Mutating a nanobody against a Bacillales glyoxalase-domain protein

The target is a glyoxalase/fosfomycin resistance/dioxygenase domain-containing protein from Bacillales.

Target sequence: MKVLGYRYVTVSKDNMDMVNFFENTLGIPNSWEQSEDYQGGVFKAGDSWLEFWKTSEGMPEMTMLQVIVDDADEYAEYVKSNGVEVQGPMKEHGEKMYSLTAPNGMPVTIQSSVTMD

Starting nanobody, the initial baseline (numbered sequentially): QVQLQESGGGLVQAGGSLRLSCTTSGFIIGKDNMSWFRQAPGEEREFVGAISSKGGSTDYADSVKGRFTISRDNAKNTFYLQMNSLKTEDTAVYYCARIYRIPGRILPLVWGQGTQVTVSS

Predicted starting complex, target first:
Amino acid sequence: MKVLGYRYVTVSKDNMDMVNFFENTLGIPNSWEQSEDYQGGVFKAGDSWLEFWKTSEGMPEMTMLQVIVDDADEYAEYVKSNGVEVQGPMKEHGEKMYSLTAPNGMPVTIQSSVTMD
Amino acid sequence: QVQLQESGGGLVQAGGSLRLSCTTSGFIIGKDNMSWFRQAPGEEREFVGAISSKGGSTDYADSVKGRFTISRDNAKNTFYLQMNSLKTEDTAVYYCARIYRIPGRILPLVWGQGTQVTVSS
């Protein structure tokens, strides 16, 4: 079991201020091109990235964490063995994903790339 | 405490129809993006379809398009999957989920417990 990275996802009314701060104050390139339907930013570092999305219809305020691992099935079995309910697996865009809830109520996912073997 | 509960599963002959229900507590269903997924034995859960928080926009997997319809009844806090022209390939445990849609992804946040649908030939 190896954690490869994290994707930290936030949705907040003030997140365009965060996008401006990362892009223009910290000078970190925003990987997201703004559109009428989706305003926000993606700030990548290796296998990790930060996502800041502005609230909109269907996107209320939320914070979640995606844990990127080498083998999601193995990691999910480990988590289940510690007495935590884990939902899935789900397949999305070449990734396998499991879902759980952190003690503070924050949604957490555990996911890995689907390997061909 | 947010809870989702599916119902309406069962055994049905191929070509038949079933309607699944998803009842929610702890949030207002008309304000959330909701989705149906399904999981056949030994497989990952796959997307079936979704309905937007406004209720006017629906989206379906190609394998079910034209046969399945998602709807809601906000007065009952209930979300539906109408399945017509069922095939044996539709046999699975069906889950409802509260989701976020962000560009290129669907993020399931809360899952129901699932309801079994079995389609016999």
């Amino acid at each position: 079991m190896k954690v490869l990275g994290y994707r930290y996802v936030t949705v907040s009314k003030d997140n365009m201020d965060m996008v401006n701060f990362f892009e223009n104050t910290l000078g970190i390139p925003n990987s997201w091109e703004q559109s009428e339907d989706y305003q926000g930013g993606v700030f990548k570092a290796g296998d990790s990235w930060l996502e800041f999305w502005k609230t909109s219809e269907g996107m209320p305020e939320m914070t979640m964490l995606q844990v990127i691992v080498d083998d999601a099935d193995e990691y999910a079995e480990y988590v289940k063995s510690n007495g935590v309910e884990v939902q899935g697996p789900m397949k999305e865009h070449g990734e396998k994903m499991y879902s759980l809830t952190a003690p503070n109520g924050m949604p957490v996912t555990i996911q890995s790339s689907v390997t061909m073997d | 405490q947010v809870q989702l509960q599916e119902s309406g599963g069962g055994l049905v002959q191929a070509g038949g129809s079933l309607r699944l229900s998803c009842t929610t507590s702890g949030f207002i269903i008309g304000k959330d993006n909701m989705s149906w997924f399904r999981q056949a034995p030994g497989e990952e859960r796959e997307f079936v379809g979704a309905i937007s928080s406004k209720g006017g926009s629906t989206d379906y997997a190609d394998s079910v398009k034209g046969r399945f319809t998602i709807s809601r009844d906000n007065a009952k806090n209930t979300f539906y999957l109408q399945m017509n022209s069922l095939k044996t390939e539709d046999t699975a445990v069906y889950y409802c989920a509260r989701i976020y849609r962000i560009p290129g992804r669907i993020l399931p946040l809360v899952w129901g417990q699932g309801t079994q649908v079995t389609v016999s030939s």

All structures and outcomes here are computed predictions, and none has been tested experimentally.

Q: If the nanobody were made with R to Y at position 101, in CDR3, would it lose grip on the target?

A: No, its predicted grip stays about the same. Both residues only graze target Y38 and M59, so the ring adds little. The baseline stands.

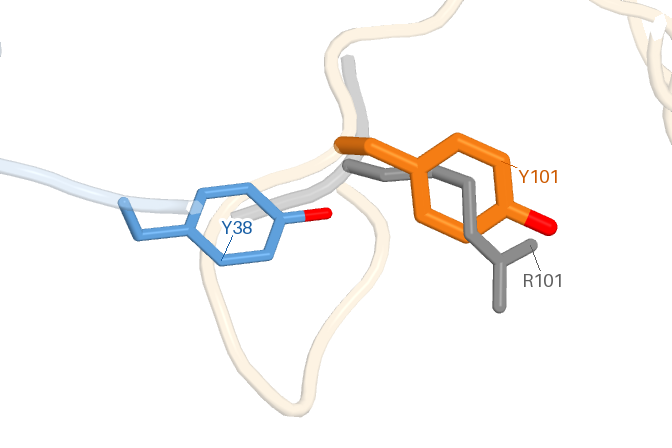
R to Y at position 101 beside target Y38, with the old side chain gray, the new one orange and the target blue. Each close-up shows one of several predicted models, with close polar atoms joined by dashes; a bond that most other predictions lack is treated as absent in the text.

Q: Is the candidate with G to E at position 104, in CDR3, predicted to be the better binder?

A: No, it is predicted comparable and is not kept. This position hydrogen-bonds to target H93 through its backbone, which glutamate also does.

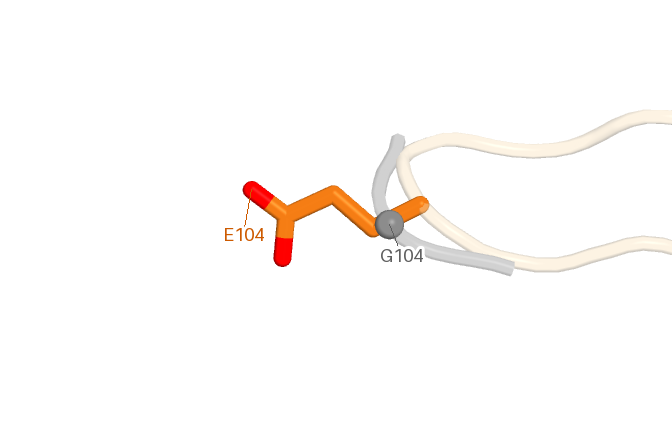
G to E at position 104, with no target residue close enough to draw.

Q: Before I order P to I at position 103, in CDR3, does it hurt predicted binding?

A: No, it is essentially neutral. Proline rests against target W32, Y38 and W53, while isoleucine retains only Y38, suggesting that covering the whole aromatic patch is optional. Proline stays.

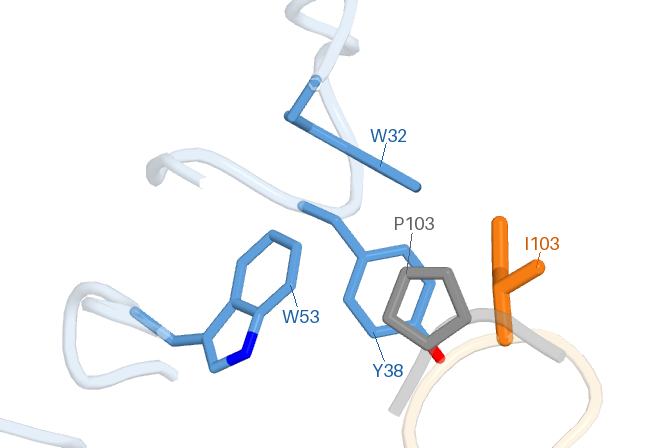
P to I at position 103, with target W32, Y38 and W53.

Q: Does binding get worse or better with R to P at position 98, in CDR3?

A: Most likely neither, by prediction. Neither residue makes lasting contact with the target, and small losses elsewhere, including binder L107 leaving target M64, appear tolerated. The baseline is unchanged.

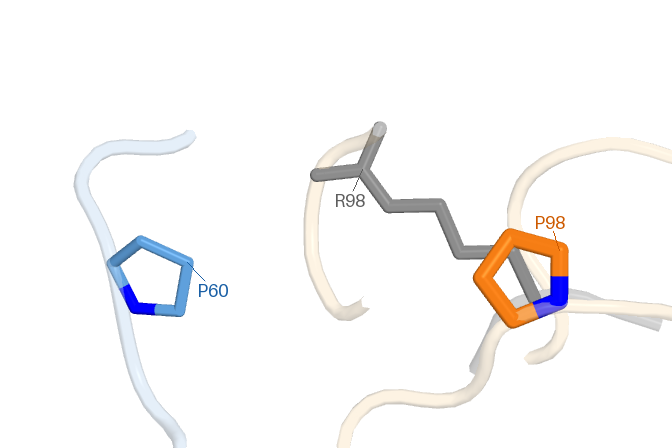
R to P at position 98, with target P60.

Q: Would R to E at position 105, in CDR3, loosen the nanobody's grip?

A: No, the modelled grip is much the same. Arginine forms a salt bridge with target E51, hydrogen-bonds to Q66 and leans on E92, but sits near the target's positive R7. Glutamate bonds to target Q66 and Q111 but lies near the negative E95. Each charge seems to bring a compromise, and arginine stays.

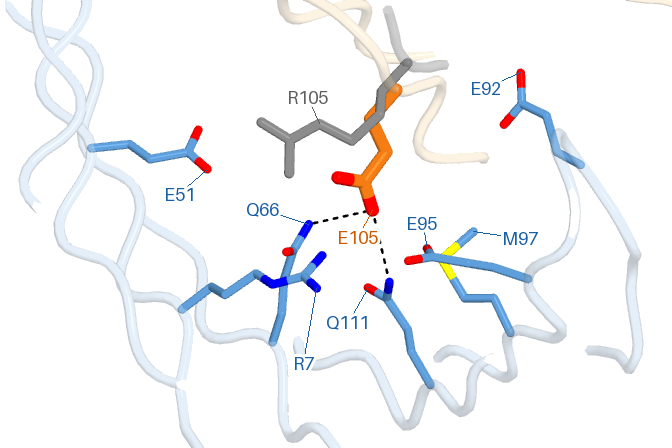
R to E at position 105, with target R7, E51, Q66, E92, E95 and Q111.

Q: Is L to H at position 109, in CDR3, predicted to give a better binder?

A: No, a comparable one. Histidine sits against target P107 as leucine does. Binder N33 gains contact with target G58, while binder Y100 loses its contact with target M59 and its hydrogen bond to P60. Leucine is retained.

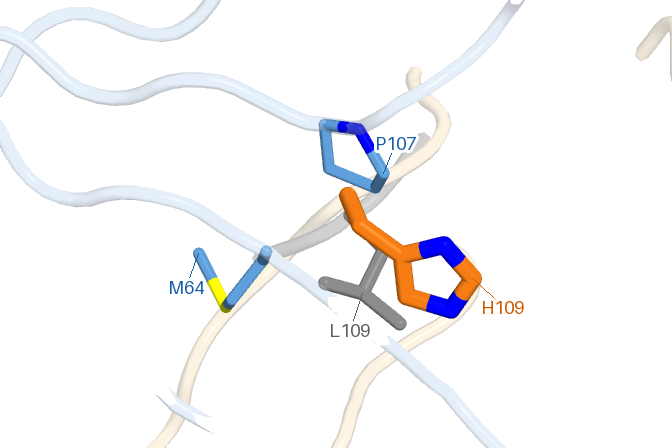
L to H at position 109, with target M64 and P107.

Q: Before Y to K at position 100, in CDR3, goes on the order sheet, does it hurt binding?

A: Yes, predicted binding suffers. Tyrosine lies against target M59, P60 and M62 and hydrogen-bonds to the P60 backbone. Lysine loses that bond and the M59 contact, and binder R45 and W111 come off target M90. A broad ring probably suits this nonpolar patch better than a charged chain, and tyrosine stays.

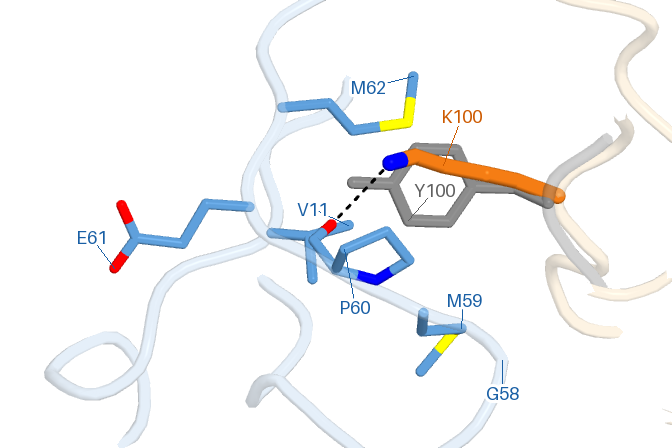
Y to K at position 100, with target M59, P60 and M62.

Q: Can you tell me whether binding gets worse or better with I to H at position 102, in CDR3?

A: Worse, the prediction says. Isoleucine touches target M59, whereas the histidine candidate cannot be placed reliably on the target, leaving no contacts to compare. A polar ring may be a poor match for this greasy spot. The baseline holds.

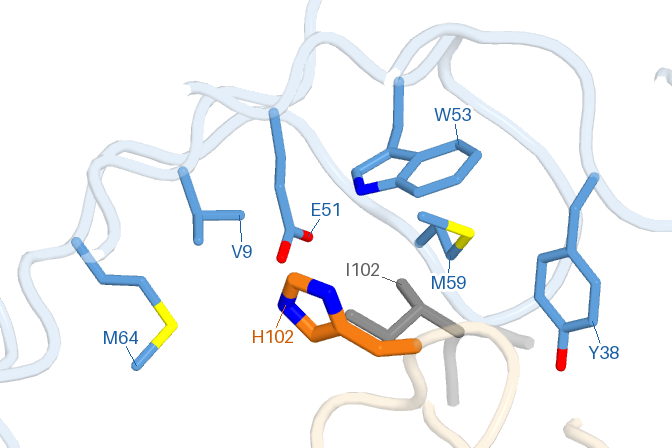
I to H at position 102, with target V9, Y38, W53 and M59.

Q: With P to W at position 108, in CDR3, would the nanobody lose grip?

A: No, its computed grip is about equal. The nanobody shifts, and proline's contacts with target M90 and M97 give way to tryptophan's with M64, P107 and T109. Binder R101 gains a salt bridge to target E92 as binder E44 loses one to target K96. The changes seem to cancel, and proline remains.

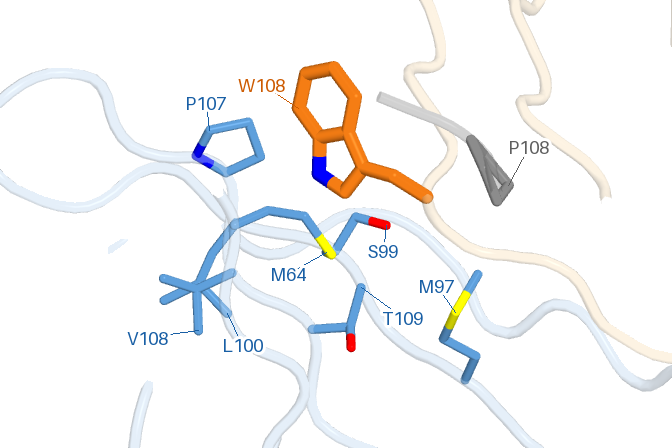
P to W at position 108, with target M64, M97, P107 and T109.

Q: Is the candidate with R to D at position 101 predicted to be the better binder?

A: Yes, it is predicted better and becomes the baseline. Where arginine only brushes target Y38 and M59, aspartate hydrogen-bonds to Y38 through its own backbone. Binder K31 gains a backbone bond with target G58, and binder L109 reaches target M62, though some framework contacts go. The shorter side chain may let the loop settle closer.

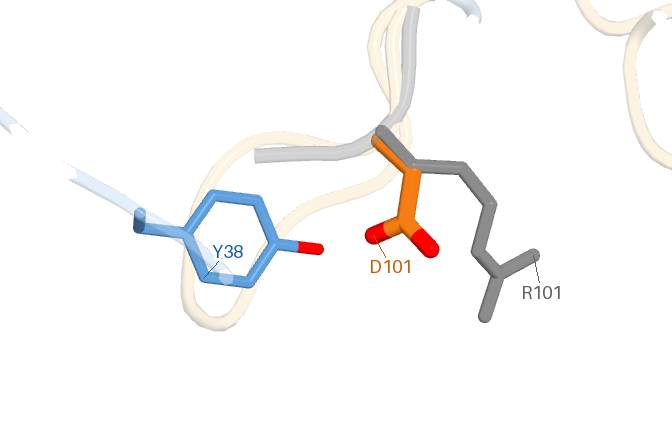
R to D at position 101, with target Y38.

Q: Before I order K to L at position 31, in CDR1, is it expected to hurt binding?

A: No, it is essentially neutral. Lysine's backbone bond with target G58 disappears, and leucine merely skims target G58 and P60, so that bond seems dispensable. Lysine stays.

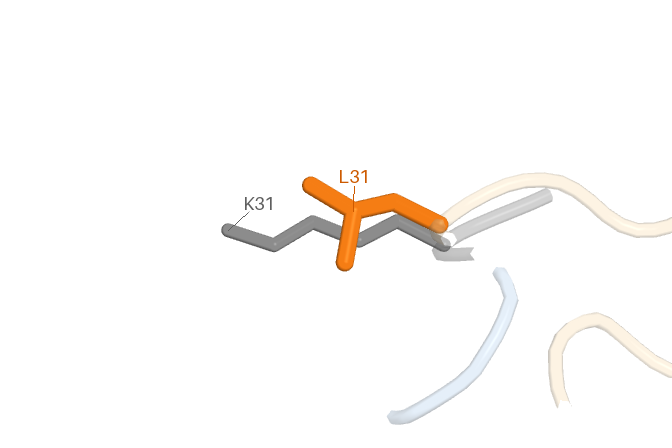
K to L at position 31, with no target residue near enough to show.

Q: Does binding get worse or better with I to M at position 106, in CDR3?

A: Better, by prediction, and the mutation joins D101 in the baseline. Both residues bond to target E92 through their backbone. Binder I102 gains target M62, while binder F37 loses target M90 and binder Y100 loses target V11 and M59. These contacts do not clearly explain the gain.

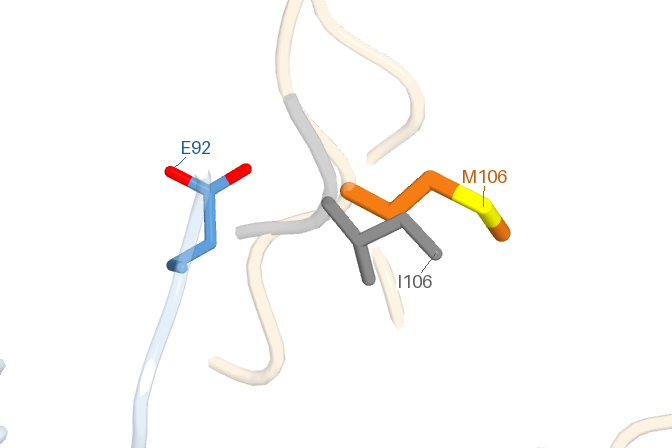
I to M at position 106, with target E92.

Q: If I to V at position 102 were made, would the grip loosen?

A: No, the predicted grip holds about level. Isoleucine now touches target W53, M59 and M62, and valine keeps only M59. Given the histidine result, nonpolar character may matter more here than reach. Isoleucine is retained.

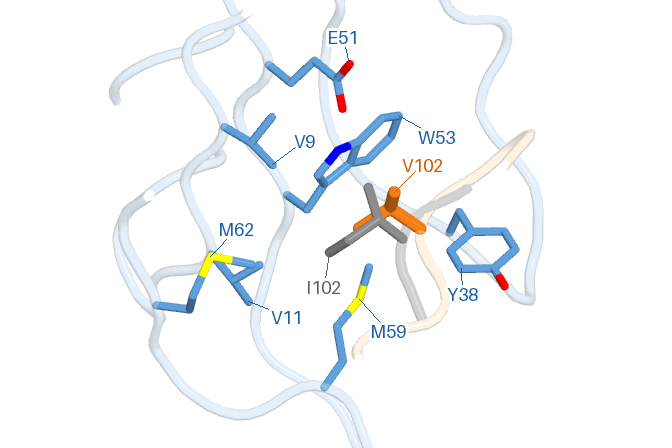
I to V at position 102, with target W53, M59 and M62.

Q: Is D to P at position 101 predicted to give the better binder?

A: Yes, predicted better, so the baseline now carries P101 and M106. Aspartate's hydrogen bonds to target Y38 and G58 give way to proline resting on G58. Binder N33 gains a bond to the target G58 backbone, and binder I102 reaches target V9. Since arginine and tyrosine trail aspartate, this site may favor compact residues, with proline perhaps also steadying the loop.

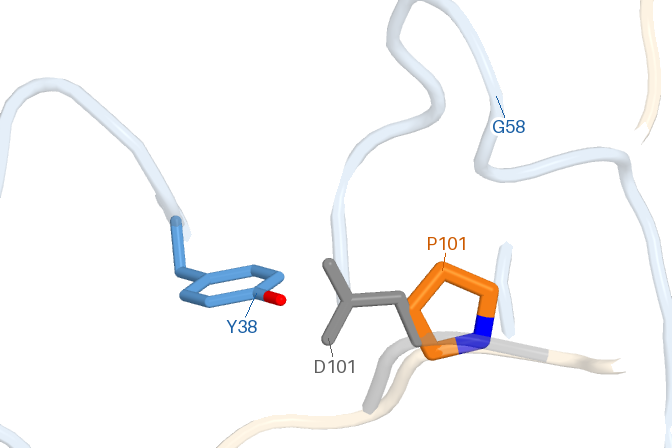
D to P at position 101, with target Y38 and G58.

Q: Before I add P to G at position 103 to the order, does it hurt binding?

A: No, the computed effect is essentially neutral. Glycine hardly reaches target W32, Y38 and W53, where proline nestles, while binder R105 gains contact with target H93. As with isoleucine, reduced packing here seems affordable. The baseline stands.

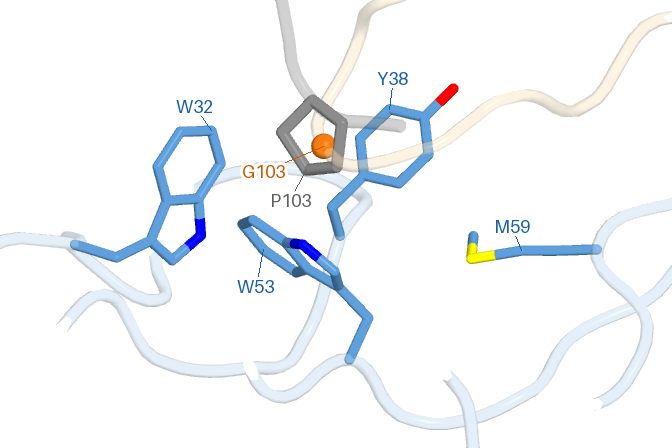
P to G at position 103, with target W32, Y38, W53 and M59.

Q: Can you tell me whether binding gets worse or better with M to Y at position 106?

A: Far worse, by prediction. Tyrosine keeps the backbone bond to target E92 and adds contact with H93, and binder Y100 gains contacts too. However, binder Q39, R45 and I102 lose contacts with target G88, Q87 and V9, respectively. The bulky ring may disturb how the nanobody sits, though the contacts alone do not explain so large a drop. Methionine stays.

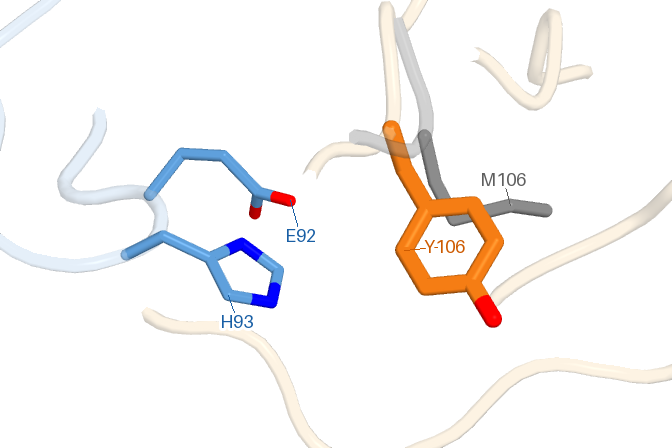
M to Y at position 106, with target E92 and H93.

Q: Would the nanobody lose grip with L to S at position 107, in CDR3?

A: Yes, its predicted grip loosens greatly. Leucine presses against target M64 and M97, while the serine candidate has no dependable modelled placement. A small polar group probably cannot replace leucine against these methionines. The mutation is dropped.

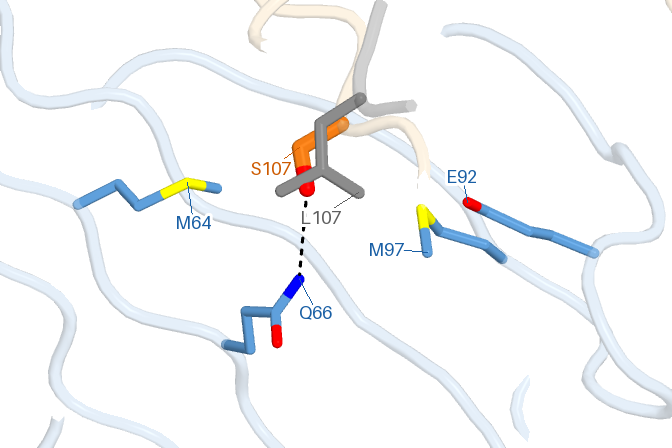
L to S at position 107, with target M64, Q66, E92 and M97.

The best design overall carries R to P at position 101 and I to M at position 106. It is predicted to bind far better than the start, with moderate confidence in its modelled interface.

Final sequence: QVQLQESGGGLVQAGGSLRLSCTTSGFIIGKDNMSWFRQAPGEEREFVGAISSKGGSTDYADSVKGRFTISRDNAKNTFYLQMNSLKTEDTAVYYCARIYPIPGRMLPLVWGQGTQVTVSS

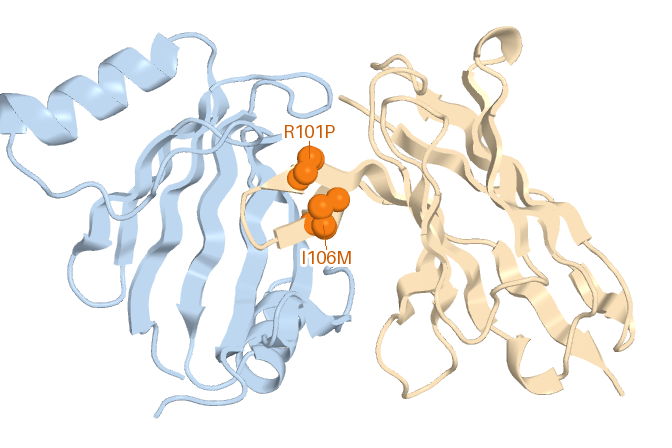
The final complex, with the target pale blue, the binder pale orange and the mutated side chains P101 and M106 as orange spheres.

The predictions favor a binder that lays nonpolar CDR3 side chains across this target's methionine-rich surface. The clearest preferences are tyrosine at 100 against target P60 and M62, isoleucine or valine at 102, and leucine at 107 against target M64 and M97. They also favor a compact residue at 101, with proline the best tried, and methionine at 106.

Binder positions 104 and 106 supply backbone bonds to target H93 and E92. Framework residues Q39, E44, R45 and W111 meet the target stretch from Q87 to K96, though no mutation tests their importance. Binder positions 31, 98, 103, 104, 105, 108 and 109 tolerate the replacements tried without improving. The predictions argue against lysine at 100, histidine at 102 and, most strongly, tyrosine at 106 or serine at 107.